User: The target is an archaeal ferrous iron transporter FeoA-like domain-containing protein.

Target sequence: MLMPLAMLPPCRRAFVKNILGGRGLIRRLTELGFTPDAEVHVFKSSPGPILVSVRGSRVAIGWGVAMKILVEVVE

Starting nanobody, the initial reference: QWQLVESGGGLVQAGGSLRLSCTASGFLSLIPVIGWYRQTAGNEREWVAFIESDGDIVYADSVKGRFTISRDNAKNTVYLQMNSLKPEDTAVYYCAAKSAYSNYPSWGQGTPVTVSS

Structure prediction before any mutation:
Amino acid sequence: MLMPLAMLPPCRRAFVKNILGGRGLIRRLTELGFTPDAEVHVFKSSPGPILVSVRGSRVAIGWGVAMKILVEVVE
Amino acid sequence: QWQLVESGGGLVQAGGSLRLSCTASGFLSLIPVIGWYRQTAGNEREWVAFIESDGDIVYADSVKGRFTISRDNAKNTVYLQMNSLKPEDTAVYYCAAKSAYSNYPSWGQGTPVTVSS
């Protein structure tokens, strides 16, 4: 199932499929580890940025940015 | 109890338009991401459009240029204006939201849309 990362519940396995945005956003997110088929996990929701694990690193991203990262959920 | 209620679905001829509404039982201004999925019989739900609280919008390629998502925080309502409808747009349309205060998305019950050729 394909969805924005912003909609991903915790404890679900998901893989990066696309980044919806301009070249600058794509470059910045790729540098943070959001590359094709990279595994991502979302930690607990909070009013602030979304805390995500990607390629073993923890990254905080805003909700608008997380909406532009398309992931495929398995299981 | 935090809920999403869809309305506005129905039967329409190809080339026509419909406007779907999704009303939240809580304050929409506290919901960072809200939008629409659709599902045809026997298939998984596919995303359609999402709007973020600061105004960022994304559309699926299949609906770009035909569908417009908008939000009215005063009415706690998100709208999906669907123009130039095709039979392929026939589906049950679900409103979905992710709150900063919940780990899991909330889903509405769905509103059916049928586009006849």
């Amino acid at each position: 199932m394909l969805m924005p990362l912003a909609m991903l519940p915790p404890c679900r396995r998901a893989f990066v499929k696309n980044i919806l945005g301009g070249r600058g956003l794509i470059r910045r997110l790729t540098e943070l580890g959001f590359t094709p088929d990279a595994e991502v996990h979302v930690f607990k929701s909070s009013p602030g940025p979304i805390l995500v694990s990607v390629r073993g690193s923890r990254v905080a991203i805003g909700w608008g940015v997380a909406m532009k990262i398309l992931v495929e959920v398995v299981e | 109890q935090w809920q999403l209620v869809e309305s506005g679905g129905g039967l329409v001829q190809a080339g026509g338009s419909l406007r779907l509404s999704c009303t939240a039982s809580g304050f929409l201004s506290l919901i960072p991401v809200i939008g629409w999925y659709r599902q045809t019989a026997g298939n998984e739900r596919e995303w359609v459009a999402f709007i973020e609280s600061d105004g960022d919008i994304v559309y699926a390629d299949s609906v770009k240029g035909r569908f417009t998502i908008s939000r009215d925080n005063a009415k706690n309502t998100v709208y999906l204006q669907m123009n130039s409808l095709k039979p392929e747009d026939t589906a049950v349309y679900y409103c979905a939201a992710k709150s900063a205060y919940s780990n899991y998305p909330s889903w509405g019950q769905g509103t059916p849309v049928t586009v006849s050729s």

All structures and binding outcomes here are predictions, with no measurements behind them.

What happens with the nanobody edits Ile57Tyr and Val58Phe in CDR2?

Advisor: Ile57 only grazes the target's Met67, while Val58 rests against its Leu20 and Met67. Computed binding drops sharply, and no reliable bound arrangement emerges. Two adjacent aromatic rings may be too bulky here.

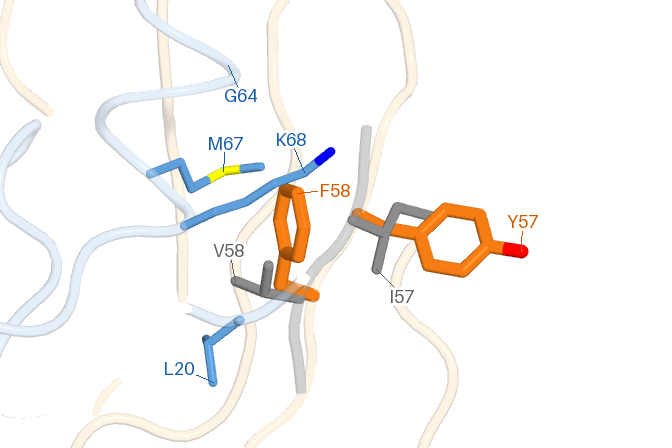
Val58Phe and Ile57Tyr overlaid on the reference pose, with old side chains gray, new ones orange, and target Leu20, Gly64, Met67 and Lys68 blue. Dashes in these pictures mark polar contacts in a single prediction; a bond that most other predictions lack is treated as absent in the text.

User: What about Asp56Phe with Tyr104Phe?

Advisor: Asp56 in CDR2 forms a salt bridge with target Lys68, and Tyr104 in CDR3 lies against target Pro9. This candidate badly underperforms in silico, with no dependable pose. Losing the charge pair is a plausible cause, though the missing hydroxyl could also matter.

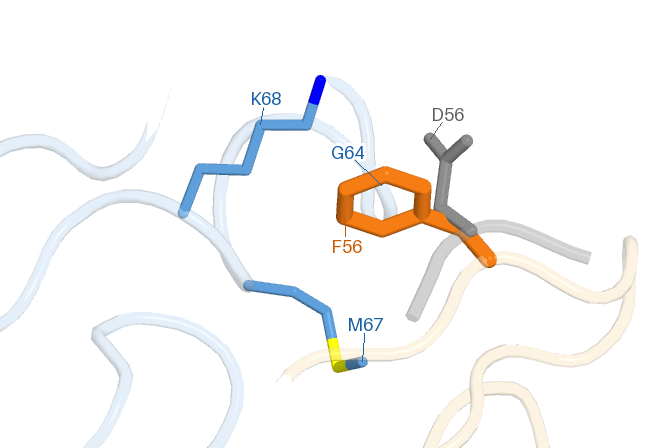
Asp56Phe beside target Gly64, Met67 and Lys68.

User: And Ser102Tyr alone?

Advisor: Ser102 in CDR3 just brushes target Ser45. Computed binding stays about level, so the reference stands. The tyrosine finds no lasting partner, which may explain why it adds nothing, and binder Asp56 loses its packing against target Lys68.

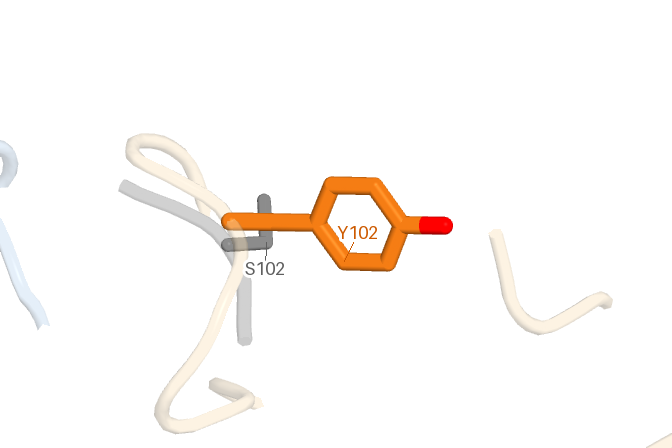
Ser102Tyr, with no target residue near enough to draw.

User: How do Phe50Arg and Asp56Ile fare?

Advisor: Phe50 in CDR2 covers target Pro4, Met7 and Met67, while Asp56 pairs with target Lys68. The modelled interaction gets much weaker, and the nanobody's placement is uncertain. Putting a charge on a hydrophobic patch and removing a salt bridge could each be costly.

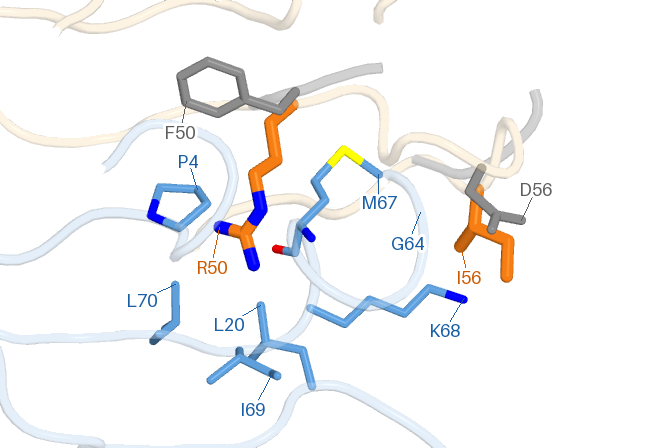
Phe50Arg and Asp56Ile overlaid on the reference pose, near target Pro4, Leu20, Met67 and Lys68.

User: What does Ile51Leu do?

Advisor: Ile51 in CDR2 hardly reaches target Met67. The edit is expected to make little difference and is not kept. Leucine stays just as peripheral, probably explaining the indifference, although binder Asp56 stops packing against target Lys68.

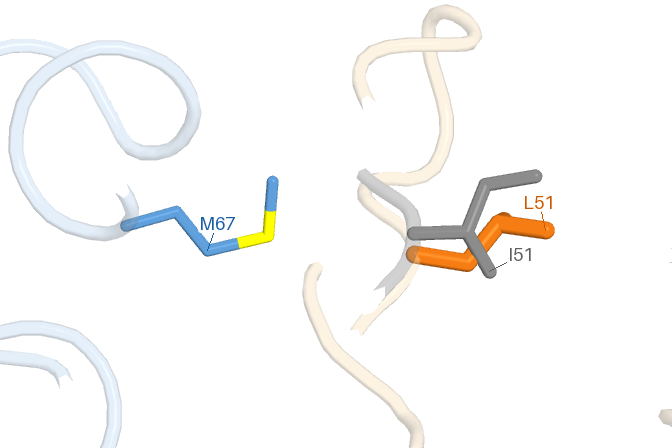
Ile51Leu near target Met67.

User: How about Tyr101Phe with Tyr104Pro?

Advisor: These CDR3 tyrosines lean on target Pro47 and Pro9, respectively. The candidate is predicted to bind far more weakly. No trustworthy pose is available, but proline removes an aromatic ring and restricts the backbone, so it may distort the loop.

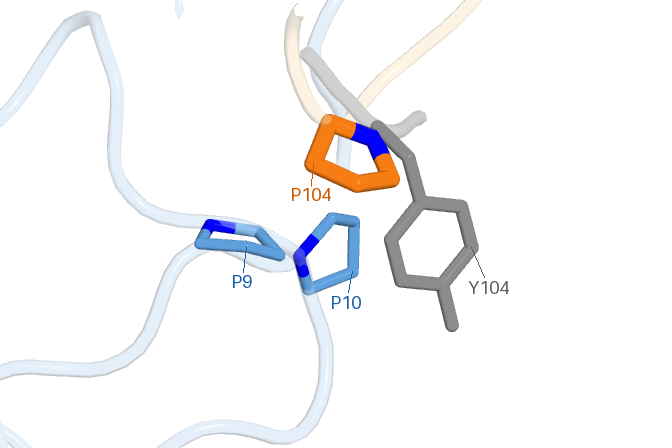
Tyr104Pro beside target Pro9 and Pro10.

User: And Val58Met with Ala100Phe?

Advisor: Val58 touches target Leu20 and Met67. Ala100 in CDR3 sits against target Ser46 and Pro47, with a backbone-to-backbone hydrogen bond to Ser46. The pair is expected to hurt greatly and yields no convincing complex. Either larger side chain might fit poorly.

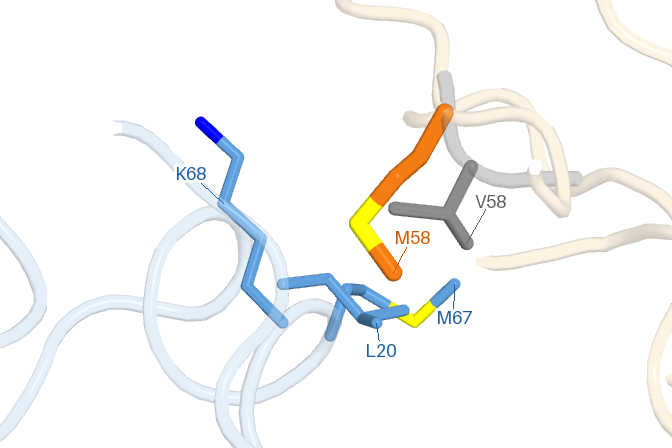
Val58Met near target Leu20, Met67 and Lys68.

User: What about Val58Ile?

Advisor: The valine, again, meets target Leu20 and Met67. Computed binding goes up, and this candidate becomes the reference. Isoleucine keeps both partners and probably fills the hydrophobic space better, adding a carbon while preserving valine's branching near the backbone.

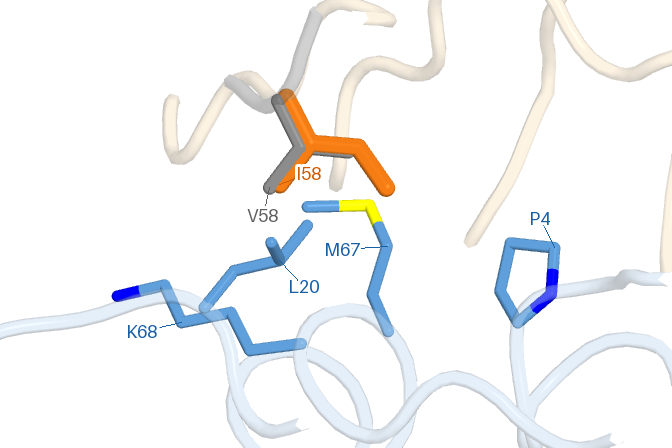
Val58Ile among target Pro4, Leu20, Met67 and Lys68.

User: What comes of Phe50Asn with Asn103Asp?

Advisor: Phe50 spans target Pro4, Met7 and Met67, and Asn103 in CDR3 touches target Pro10. The modelled interaction weakens greatly. Asp103 keeps Pro10 and adds hydrogen bonds to the backbones and side chains of target Ser45 and Ser46, but Asn50 retains only Met67. Binder Val33 gains target Met7, and framework Trp47 trades target Leu2 for Pro4. The lost aromatic packing likely outweighs the new bonds.

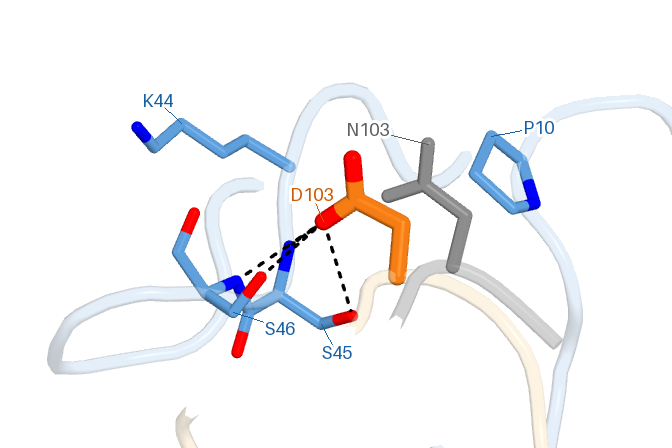
Asn103Asp with target Pro10, Lys44, Ser45 and Ser46.

User: And Pro32Ala with Glu52Ser?

Advisor: Pro32 in CDR1 contacts target Trp63, while Glu52 in CDR2 lies along target Trp63, Gly64 and Met67. Predicted binding is essentially unchanged, so neither edit is kept. Ala32 still meets Trp63, and Ser52 keeps only Met67. New contacts from binder Val33 to target Met7 and binder Asp56 to target Gly64 may compensate.

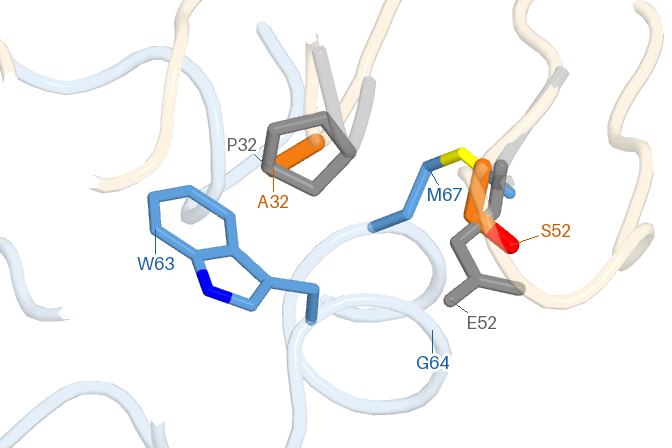
Glu52Ser and Pro32Ala beside target Trp63, Gly64 and Met67.

User: How does Phe50Tyr with Ile57Leu compare?

Advisor: Phe50 sits on target Pro4, Met7 and Met67, whereas Ile57 only skims Met67. In silico, this candidate underperforms by a wide margin and lacks a reliable pose. The hydrophobic patch may not accommodate tyrosine's hydroxyl, though that edit is not isolated.

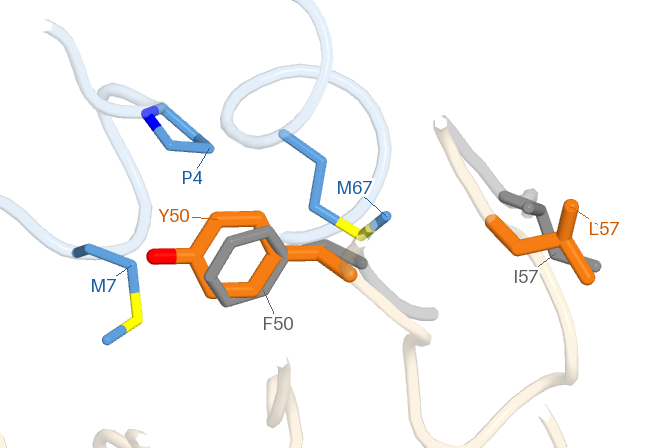
Phe50Tyr and Ile57Leu near target Pro4, Met7 and Met67.

User: What about Pro32Ala with Asn103Arg?

Advisor: Pro32 touches target Trp63, and Asn103 target Pro10. Computed binding holds roughly steady, leaving the reference in place. Both replacements keep those partners, suggesting tolerant positions, although binder Lys98 loses contact with target Met7.

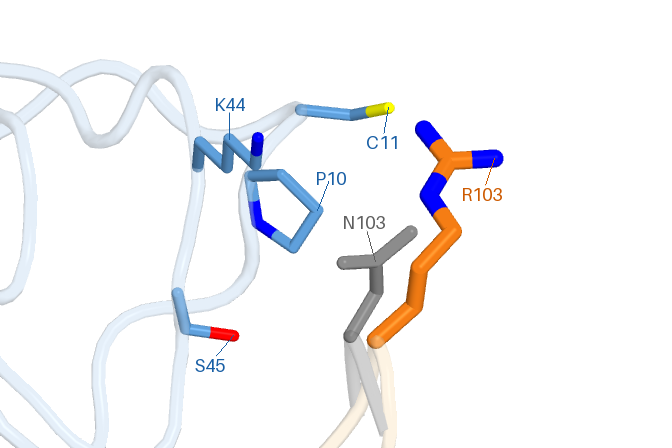
Asn103Arg with target Pro10, Cys11, Lys44 and Ser45.

User: And Phe50Tyr with Tyr101Arg?

Advisor: Phe50 covers target Pro4, Met7 and Met67, and Tyr101 rests on target Pro47. Much weaker binding is predicted, with no clear docking arrangement. Both candidates carrying Phe50Tyr suffer, which casts suspicion on the hydroxyl, but losing the ring at 101 may contribute.

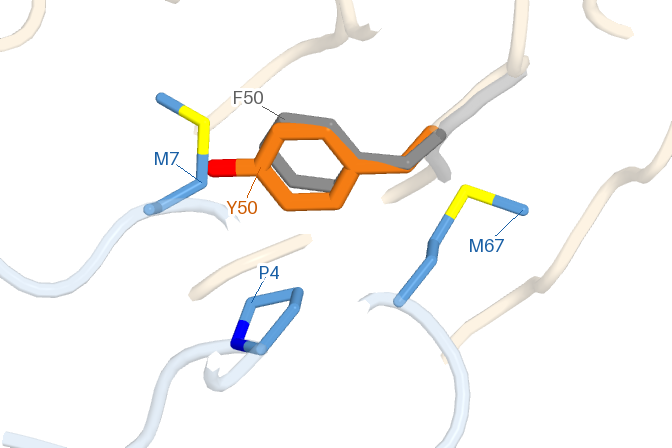
Phe50Tyr against target Pro4, Met7 and Met67.

User: What do Lys98Phe and Tyr104Trp do?

Advisor: Lys98 in CDR3 lies against target Met7 and Trp63 and hydrogen-bonds to Ser45, while Tyr104 meets target Pro9. Computed binding falls steeply, and the new contacts cannot be assigned. Added bulk or the loss of lysine's hydrogen-bonding tip could be responsible.

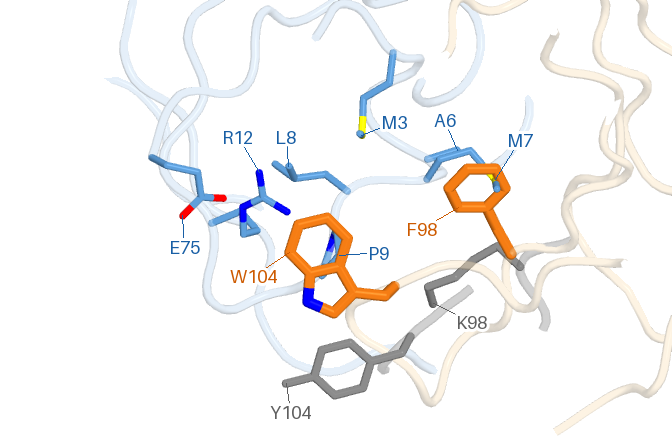
Lys98Phe and Tyr104Trp overlaid on the reference pose, near target Met7, Leu8 and Pro9.

User: How about Val33Thr with Asp56Glu?

Advisor: Val33 in CDR1 nestles against target Trp63 and Met67, and Asp56 makes the salt bridge to target Lys68. Together the edits are expected to hurt severely, leaving no credible pose. Threonine brings polarity to a hydrophobic spot, and glutamate's extra length may misplace the charge; either could explain it.

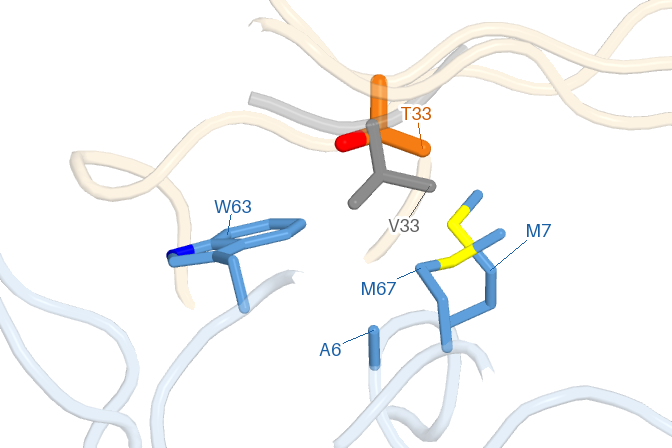
Val33Thr among target Ala6, Met7, Trp63 and Met67.

User: And Glu52Asp with Ile57Ala?

Advisor: Glu52 runs along target Trp63, Gly64 and Met67, while Ile57 scarcely meets Met67. This candidate is predicted to bind more tightly and becomes the reference. Asp52 keeps Gly64 and Met67 but leaves Trp63, Ala57 stays marginal, and binder Asp56 loses its packing against target Lys68. These contacts do not explain the gain.

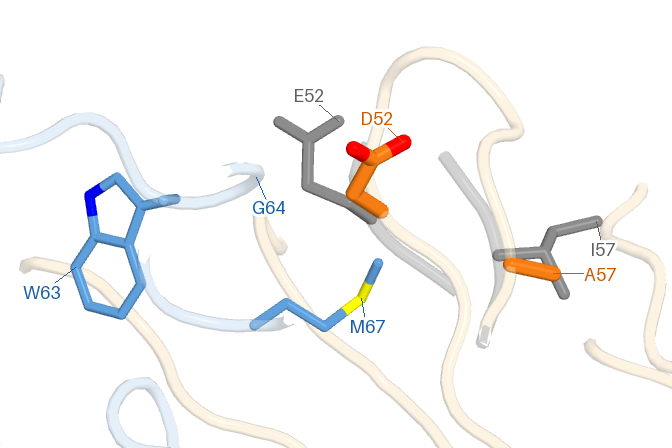
Glu52Asp and Ile57Ala beside target Trp63, Gly64 and Met67.

User: What about Ala96Leu with Ala100Tyr?

Advisor: In CDR3, Ala96 barely reaches target Met7. Ala100 now touches target Trp63 and retains its backbone bond to Ser46. The modelled interaction gets stronger, so both edits join the reference. Leu96 presses on Met7, and Tyr100 keeps the backbone bond while contacting both Pro47 and Trp63.

Elsewhere, binder Val33 gains target Met7, framework Tyr37 hydrogen-bonds to the backbone of target Leu2, and binder Lys98 moves its hydrogen bond from target Ser45 to the Leu8 backbone. Fuller hydrophobic packing probably helps, though neither edit can be credited alone.

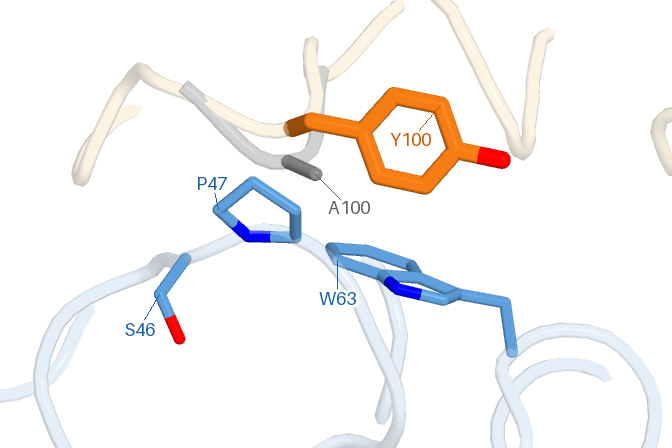
Ala100Tyr with target Ser46, Pro47 and Trp63.

User: Which candidate ranks highest overall?

Advisor: The one carrying Glu52Asp, Ile57Ala, Val58Ile, Ala96Leu and Ala100Tyr. It far outperforms the starting nanobody in silico, and its interface is confidently predicted.

Its sequence: QWQLVESGGGLVQAGGSLRLSCTASGFLSLIPVIGWYRQTAGNEREWVAFIDSDGDAIYADSVKGRFTISRDNAKNTVYLQMNSLKPEDTAVYYCLAKSYYSNYPSWGQGTPVTVSS

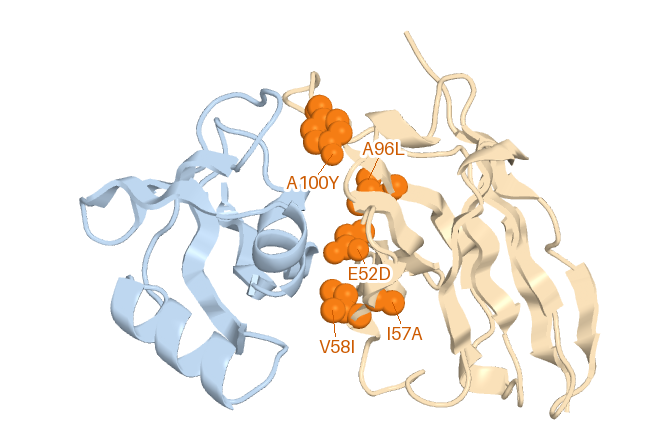
The whole final complex, with the target pale blue, the binder pale orange, and side chains that differ from the start as orange spheres.

User: What does this target want from a binder?

Advisor: The predictions favor close hydrophobic cover over the target's Pro4, Met7, Leu20, Trp63 and Met67. On the binder, that means valine at 33, phenylalanine at 50 and isoleucine at 58, plus Leu96 and Tyr100 as a pair. Framework Tyr37, Glu44, Trp47 and Trp107 engage the target's N-terminal strand.

Around this core, they favor binder Asp56 opposite target Lys68, lysine at 98, a backbone bond from position 100 to target Ser46, and tyrosines at 101 and 104 against target prolines. The shorter Asp52 and Ala57 are favored together, while binder positions 32, 51, 102 and 103 show some latitude.

The predictions argue against polar replacements at 33 or 50, replacing Asp56, Lys98 or the tyrosines at 101 and 104, and phenylalanine or methionine at 58. All these warnings come from paired edits, so the blame on any single residue remains an inference.